Scientist: The target is a glutaredoxin domain-containing protein: MKKVSIYSTPWCVYCKMAKKFFEANKINFEEHDVASDAKSRDEMIKKTGQMGVPVIDVGGKIVIGFDQLKLKELLGLK

The starting antibody Fv, with VH and VL each numbered sequentially, is: VH: EVQLQQSGAELVRPGALVKLSCKASGFTFTSYFIHWVKQRPEQGLELIGWIYPKTGLTIYDPKFQDKASITADTSSNTAYLQLSSLTSEDTAVYYCARDDFGYLGYWGQGTTLTVSS VL: DIKMTQSPSSMSASLGESVTITCKASRDIYANVSWYQQKPWKSPKTLIYYASNLEDGVPSRFSGSGSGQDYSLTISSLESDDTATYYCLQLLSIYGTFGSGTKLELK

The predicted pose of the binder on its target:
């Protein structure tokens, strides 16, 4: 089972959509609020070079934004 | 009260080097990215780059990579923009701004740089 | 890099009217857009963050919307104080990009 992490902010609509997508597909995930957790913010930037959310890490593979097709591919969903 | 206090206006010759400052107060300086923004006379806004003062990580728009150097001094809560090999194209107002985790929530008052022969 | 195409470049409108300013990103930016107001000789002021969230102290006649590549700022019930230049900014990529600005004048 691949580890899934999402980097998010409280006001990010696409982050909320991504979390609902994970819940609907029974995908466990860790959430990192980059607006309140400096360590998570630093990790996101170091991993991706991106400042914008959502950033989703599927077993070490980074997805920038809520790209459903890419997430389905990485998670083996139909 | 969050404040970004920028250094005063500069009048410099072509070919010179200048270092502009942005002193932060009212917040934890090391917890926020600081962006530098250029605005030429009667022109729009351009992002130059940013620094994360906690780690010193800096990033530049490629257009400014050979022009600008961004640094920070955490002991004085001050960010700096150094511009080298100045030309008339560098005549502009320069702003510093605090990144509030995805948008520029607070702005300095701007520093006018005039490059004149 | 991500290009932000802002339109119109300038516009005139009357007190009480509603106007809409648009920004189109060169790719999806997942609402990583903010809007700024700049009056002559002044620093920009934040209006809207993350596409649709109103910054504290900004009148509710300002609103933002959009998704994907297409975002807009709407100013309803225009007041004389709204004469300014407006900019969008994307901060999805590592060194963000401003739109070219929209100068709004009241008739």
């Amino acid at each position: 089972m691949k580890k899934v992490s999402i980097y998010s902010t409280p006001w990010c609509v696409y982050c909320k959509m991504a979390k609902k997508f994970f819940e609907a597909n029974k995908i466990n995930f860790e959430e990192h609020d980059v607006a309140s957790d400096a360590k998570s913010r630093d990790e996101m930037i170091k991993k991706t070079g991106q400042m914008g959310v959502p950033v989703i890490d599927v077993g070490g593979k980074i997805v920038i934004g809520f790209d459903q097709l890419k997430l389905k591919e990485l998670l083996g969903l139909k | 009260e969050v404040q970004l206090q920028q250094s005063g206006a500069e009048l410099v010759r072509p070919g010179a080097l200048v270092k502009l400052s942005c002193k932060a107060s009212g917040f934890t300086f090391t917890s926020y990215f600081i962006h530098w923004v250029k605005q030429r006379p009667e022109q729009g806004l351009e992002l130059i780059g940013w620094i994360y003062p906690k780690t010193g990580l800096t990033i530049y728009d490629p257009k400014f990579q050979d022009k600008a150097s961004i640094t920070a001094d955490t002991s004085s809560n001050t960010a700096y923009l150094q511009l080298s090999s100045l030309t008339s194209e560098d005549t502009a107002v320069y702003y510093c701004a605090r990144d509030d985790f995805g948008y520029l929530g607070y702005w300095g008052q701007g520093t006018t740089l005039t490059v004149s022969s | 890099d991500i290009k932000m195409t802002q339109s119109p470049s300038s516009m005139s409108a009357s007190l009480g009217e509603s106007v809409t300013i648009t920004c189109k990103a060169s790719r999806d930016i997942y609402a990583n857009v903010s809007w700024y107001q700049q009056k002559p000789w002044k620093s920009p002021k934040t209006l809207i963050y993350y596409a649709s969230n109103l910054e504290d102290g900004v009148p509710s006649r300002f609103s933002g919307s959009g998704s994907g590549q297409d975002y807009s700022l709407t100013i309803s019930s225009l007041e004389s104080d709204d004469t300014a230049t407006y900019y969008c900014l994307q901060l999805l990529s590592i060194y963000g990009t401003f739109g070219s600005g929209t100068k709004l004048e009241l008739k």

Every structure and effect discussed here comes from computational prediction, not measurement.

The first step is VL Ile94 to Pro, where the isoleucine rests against the target's Gly49. Does this variant bind more tightly than the starting design?

Colleague: No, predicted binding is weaker, so Ile94 stays. The variant has no reliably modelled arrangement on the target. Proline restricts the backbone and may distort CDR-L3.

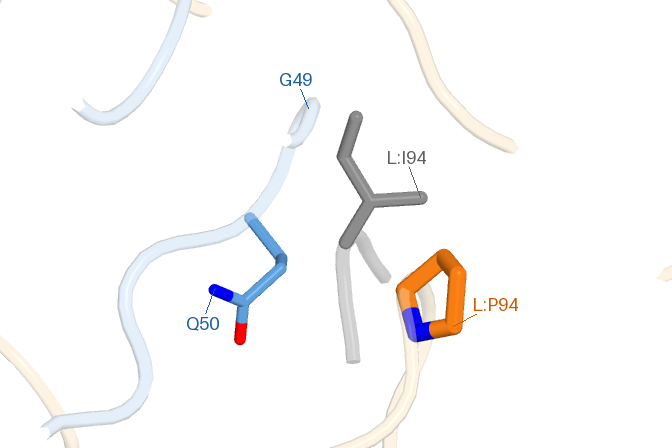
VL Ile94 to Pro near target Gly49 and Gln50, with the old side chain gray, the new one orange and target residues blue. The close-ups each come from a single predicted structure, whose polar contacts are dashed; the text goes by what most predictions agree on, which may be fewer bonds.

Scientist: Take VH Phe101 to Ile with VL Tyr49 to Asn. Both aromatics touch target Trp11, and the phenylalanine, in CDR-H3, also meets target Ala35 and Arg41. Tell me if the pair compromises binding.

Colleague: Yes, it is predicted to, and both are dropped. The new contacts are uncertain. Removing two rings from around the target's tryptophan probably costs packing, but neither replacement can be blamed individually.

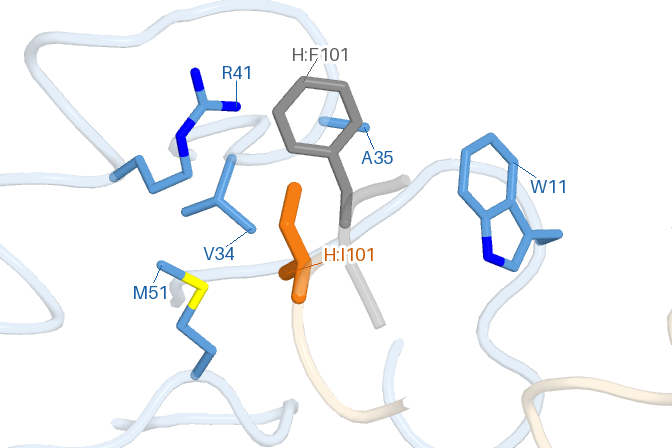
VH Phe101 to Ile beside target Trp11, Ala35 and Arg41.

Scientist: In CDR-L3, VL Leu91 lies against target Met51, and both it and VL Leu92 make backbone hydrogen bonds with target Gly52. Would VL Leu91 to Val with VL Leu92 to Val make binding weaker or stronger?

Colleague: Weaker, by the prediction, so the leucines remain. No dependable pose emerges. Valine branches close to the backbone, and two in a row might disturb the loop shape that supports those bonds.

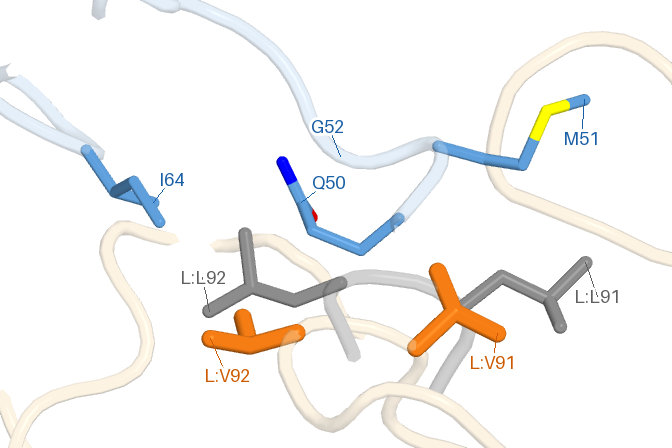
VL Leu91 to Val and Leu92 to Val near target Gln50, Met51, Gly52 and Ile64.

Scientist: Back beside target Gly49, classify the effect of VL Ile94 to Arg on affinity: enhancing, neutral or detrimental?

Colleague: Enhancing, as modelled, and this becomes the best design so far. The arginine hydrogen bonds to the backbone of target Thr48, so its reach and polar tip probably help. Elsewhere, VH Trp50 now meets target Gly49, while target Asp42 gains a hydrogen bond from VH Tyr52 and contact with VH Lys54. VH Ser31 and His35 lose their respective contacts with target Arg41 and Met51.

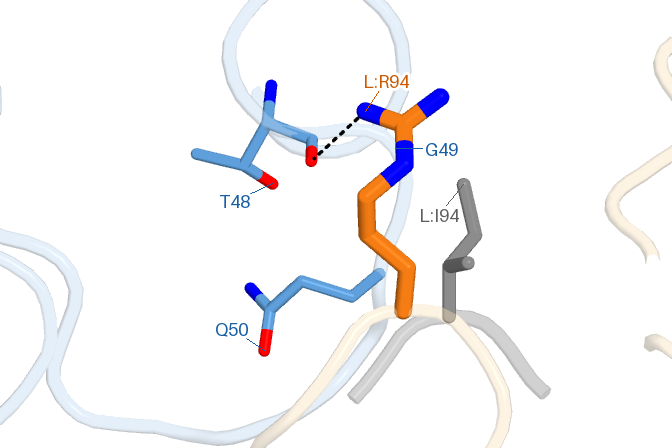
VL Ile94 to Arg beside target Thr48, Gly49 and Gln50.

Scientist: VH Leu57, in CDR-H2, only grazes target Ile45. Might VH Leu57 to Trp be expected to bind more poorly?

Colleague: Yes, poorer binding is expected, and the leucine is kept. The tryptophan does lie against target Ile45 and Lys46, so the contacts don't explain the loss.

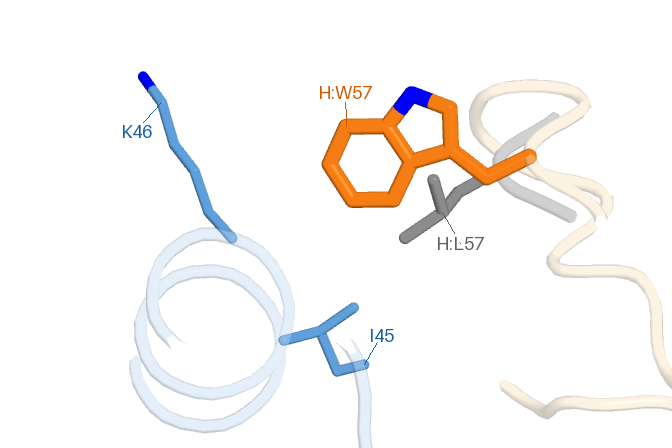
VH Leu57 to Trp next to target Ile45 and Lys46.

Scientist: The next step combines VH Asp99 to Tyr and VL Tyr30 to Arg. The aspartate brushes target Met51, while the tyrosine covers target Tyr14, Gly65 and Phe66. Does this bind more tightly than the best design so far?

Colleague: No, computed binding is far weaker, with no trustworthy pose, and neither is retained. Arginine may be a poor substitute for a ring among aromatic neighbours, or the new tyrosine may crowd CDR-H3. The two effects can't be separated.

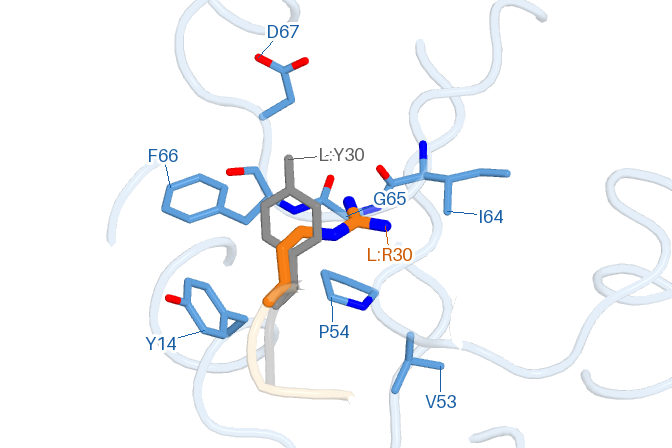
VL Tyr30 to Arg, laid onto the earlier design's pose, near target Tyr14, Gly65 and Phe66.

Scientist: Tell me if VL Tyr30 to Phe alone compromises binding, at that same patch around target Tyr14 and Phe66.

Colleague: Yes, modelled binding suffers, so the tyrosine stays. The binder shifts, placing the phenylalanine against target Thr9, Trp11, Val34 and Ala35, with a backbone hydrogen bond to target Gly52. The hydroxyl may favor the original arrangement, though the contacts don't show how.

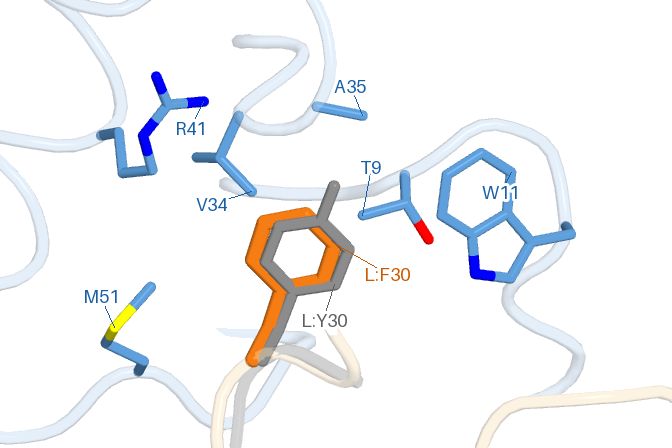
VL Tyr30 to Phe, with the old binder laid onto the new pose, near target Thr9, Trp11, Val34 and Ala35.

Scientist: VL Leu92 currently sits against target Gly52 and Ile64. Would VL Leu92 to Gly make binding weaker or stronger?

Colleague: Probably neither; the predictions are roughly equal, and the leucine carries forward. Glycine only skims target Gln50 and Gly52. Meanwhile VH trades contacts: for example, its Ser31 regains the bond to target Arg41, and its Trp50 moves from target Gly49 to Met51. The leucine side chain seems dispensable.

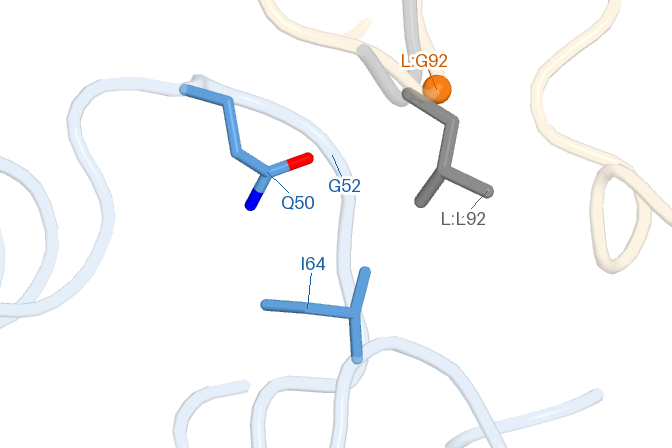
VL Leu92 to Gly near target Gln50, Gly52 and Ile64.

Scientist: In CDR-L2, VL Tyr50 contacts target Trp11, Cys12 and Val53, and hydrogen bonds to that valine's backbone. Is VL Tyr50 to Arg enhancing, neutral or detrimental?

Colleague: Detrimental to predicted affinity, so it is discarded. Of those partners, arginine keeps only Cys12, and VL Leu92 also loses its packing with target Gly52. This site seems to suit tyrosine's combination of a flat ring and a hydrogen-bonding tip.

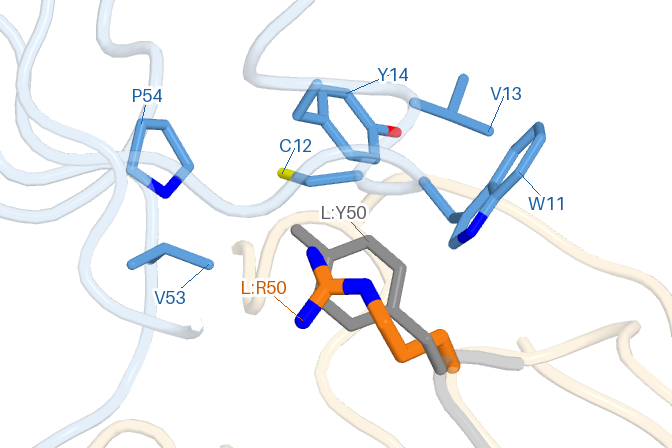
VL Tyr50 to Arg among target Trp11, Cys12 and Val53.

Scientist: Now VL Tyr30 to Asn with VL Tyr50 to Ser, changing the rings that meet target Tyr14 and Trp11, respectively. Might this variant bind more poorly?

Colleague: Yes, much poorer binding is expected, and both tyrosines stay. The binder can't be placed with confidence. Small polar side chains probably leave both patches uncovered, although each one's share of the loss is unknown.

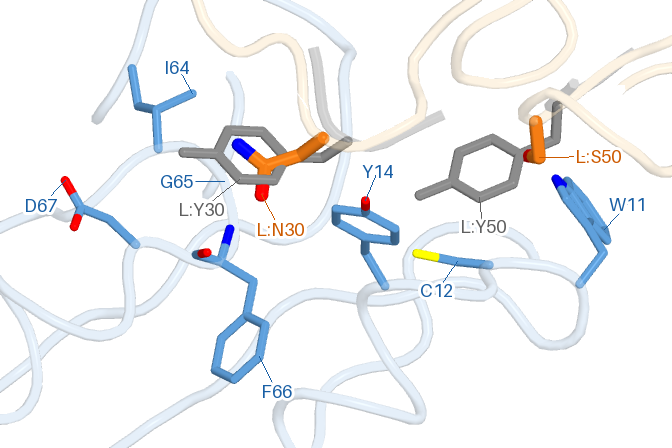
VL Tyr30 to Asn and Tyr50 to Ser near target Trp11, Cys12, Tyr14 and Phe66.

Scientist: VL Ala31, in CDR-L1, touches target Tyr14. Does VL Ala31 to Val bind more tightly than the best design so far?

Colleague: No, it is predicted to bind far more weakly, so alanine remains. There is no reliable structure to inspect, but the space beside the target's ring may hold little more than a methyl group.

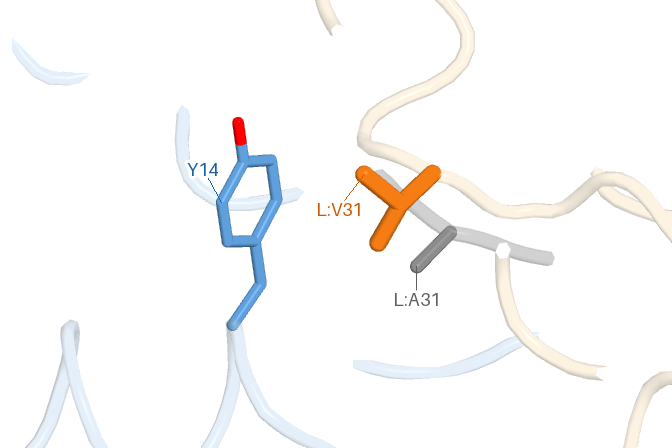
VL Ala31 to Val beside target Tyr14.

Scientist: VH Lys54 forms a salt bridge with target Asp42, and VL Tyr30 still covers target Tyr14, Gly65 and Phe66. Tell me if VH Lys54 to Ser with VL Tyr30 to Phe compromises binding.

Colleague: It does in the prediction, and neither is adopted. Serine offers the aspartate a hydrogen bond in place of the salt bridge. This time phenylalanine stays on the original patch and adds target Asp67, so losing the hydroxyl need not move the binder. The missing charge, the missing hydroxyl or both could be responsible.

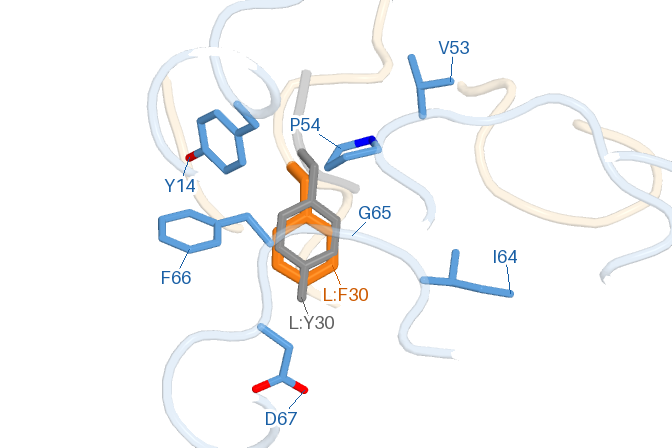
VL Tyr30 to Phe near target Tyr14, Gly65, Phe66 and Asp67.

Scientist: What about changing only that salt-bridge partner of target Asp42? Would VH Lys54 to Asn make binding weaker or stronger?

Colleague: Weaker, as computed, so lysine is retained. Asparagine also hydrogen bonds to the aspartate, and VH Ser31 recovers its bond to target Arg41, but VL Arg94 loses its bond to target Thr48. Both neutral replacements fit the idea that the positive charge matters here.

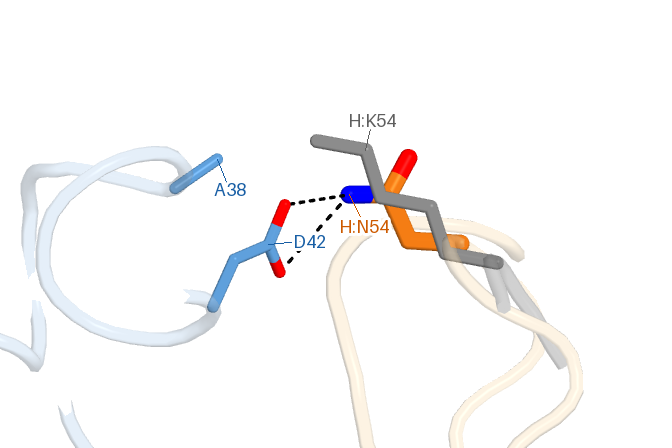
VH Lys54 to Asn near target Ala38 and Asp42.

Scientist: VH Ser31 hardly reaches target Arg41, while VH Tyr52 hydrogen bonds to target Asp42 and leans on target Ile45. How would you classify VH Ser31 to Gly with VH Tyr52 to Gln?

Colleague: Enhancing, according to the prediction, and both join VL Arg94 in the best design so far. Glycine makes a backbone hydrogen bond to target Arg41, glutamine preserves the bond to target Asp42, and VL Leu92 gains a backbone bond to target Gln50. A more flexible loop and a slimmer polar side chain may fit this helix better, but neither replacement can take the credit alone.

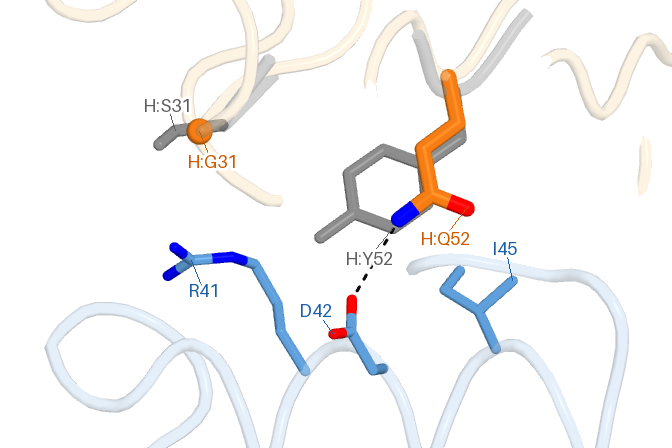
VH Ser31 to Gly and Tyr52 to Gln beside target Arg41, Asp42 and Ile45.

Scientist: VH Phe33, in CDR-H1, presses against target Ile45 and Met51. Might VH Phe33 to Leu be expected to bind more poorly?

Colleague: No, better binding is expected, and leucine is carried forward. It keeps both hydrophobic partners. VH Gln52 now reaches target Ile45 and VL Tyr50 meets target Cys12, although VL Leu92 loses its bond to target Gln50. The smaller side chain may let its neighbours settle closer.

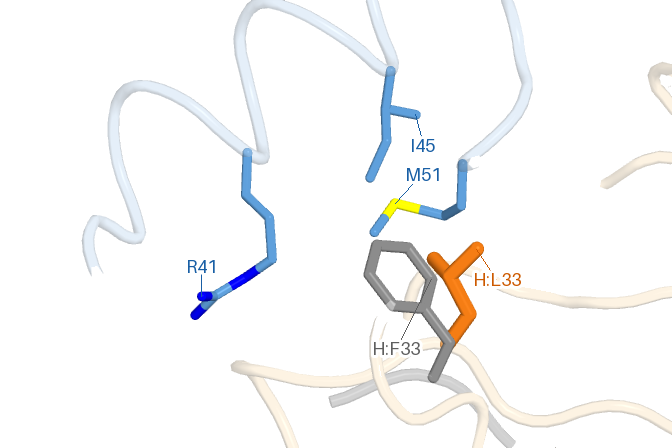
VH Phe33 to Leu near target Arg41, Ile45 and Met51.

Scientist: Next is VH Leu33 to Ile with VL Leu91 to Ile. The first leucine contacts target Ile45 and Met51; the second lightly brushes target Gln50, Met51 and Gly52. Does the pair bind more tightly?

Colleague: No, modelled binding is weaker, so both leucines stay. VH Ile33 keeps the same partners and VL Ile91 makes fuller contact with target Met51, which leaves the loss unexplained. Branching near the backbone may fit less well at either site.

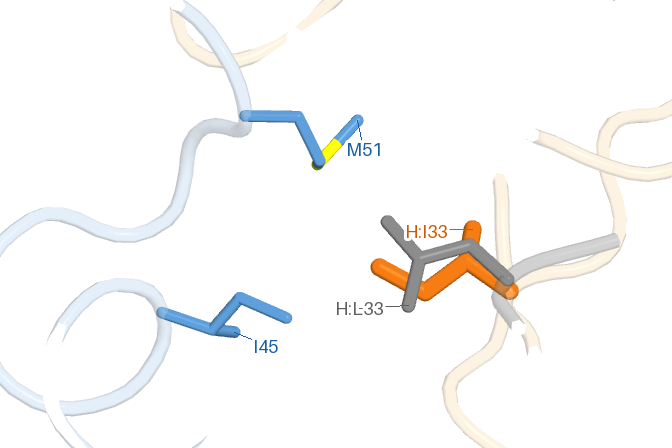
VH Leu33 to Ile beside target Ile45 and Met51.

Scientist: Returning to the alanine against target Tyr14, tell me if VL Ala31 to Leu compromises binding.

Colleague: Yes, severely in the prediction, so alanine is kept. Leucine still touches target Tyr14, but that tyrosine loses its hydrogen bond with the backbone of VL Gly68 in the framework. Together with the valine result, this suggests that extra bulk disrupts a close fit.

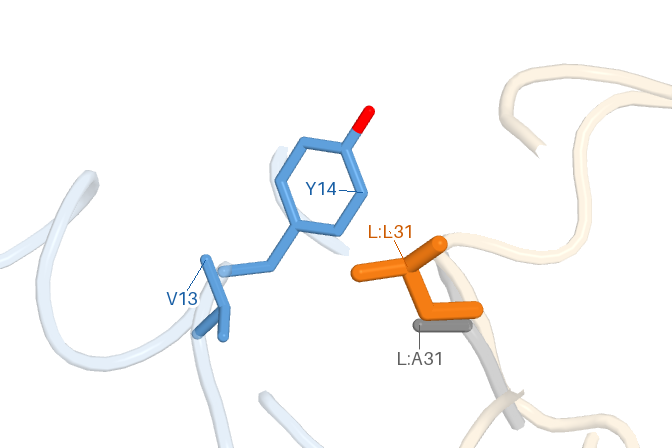
VL Ala31 to Leu near target Val13 and Tyr14.

Scientist: VH Gln52 hydrogen bonds to target Asp42 and rests on target Ile45. Would VH Gln52 to Val make binding weaker or stronger?

Colleague: Much weaker, as predicted, and glutamine stays. Valine keeps the contact with the isoleucine but cannot hydrogen bond to the aspartate. Tyrosine and glutamine both could, so that bond probably matters more than the contacts gained elsewhere, such as VH Trp50 with target Ile45.

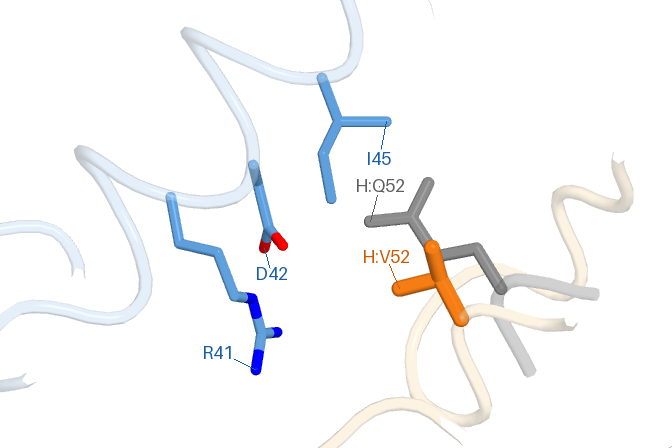
VH Gln52 to Val beside target Arg41, Asp42 and Ile45.

Scientist: Which design comes out best overall?

Colleague: The one carrying VL Ile94 to Arg, VH Ser31 to Gly, VH Tyr52 to Gln and VH Phe33 to Leu. It is predicted to bind far better than the start, with a confidently modelled interface.

Its sequence is: VH: EVQLQQSGAELVRPGALVKLSCKASGFTFTGYLIHWVKQRPEQGLELIGWIQPKTGLTIYDPKFQDKASITADTSSNTAYLQLSSLTSEDTAVYYCARDDFGYLGYWGQGTTLTVSS VL: DIKMTQSPSSMSASLGESVTITCKASRDIYANVSWYQQKPWKSPKTLIYYASNLEDGVPSRFSGSGSGQDYSLTISSLESDDTATYYCLQLLSRYGTFGSGTKLELK

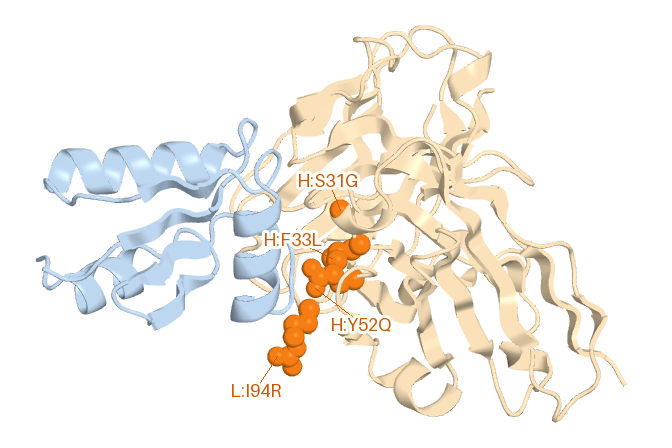
The whole final complex, with the target pale blue, the binder pale orange and side chains that differ from the start as orange spheres.

Scientist: So what does this target want from a binder?

Colleague: Along the target helix bearing Arg41, Asp42 and Ile45, the predictions favor polar partners beside a medium-sized hydrophobic group. VH Gly31 bonds to the arginine through its backbone, VH Gln52 and Lys54 offer the aspartate a hydrogen bond and a positive charge, and VH Leu33 spans target Ile45 and Met51. Arginine is preferred at VL position 94, though in the final model it lies against target Gly49 without its earlier hydrogen bond.

They also favor keeping the aromatics: VL Tyr30 at target Tyr14 and Phe66, VL Tyr50 at target Trp11, Cys12 and Val53, and, judged only as a pair, VH Phe101 and VL Tyr49. VL Ala31 is best left small, while VL position 92 tolerates losing its side chain.

The predictions argue against bulk at VL position 31, proline at VL position 94, tryptophan at VH position 57, and depriving target Asp42 of its charged or hydrogen-bonding partner. Added contact alone does not reliably improve predicted binding.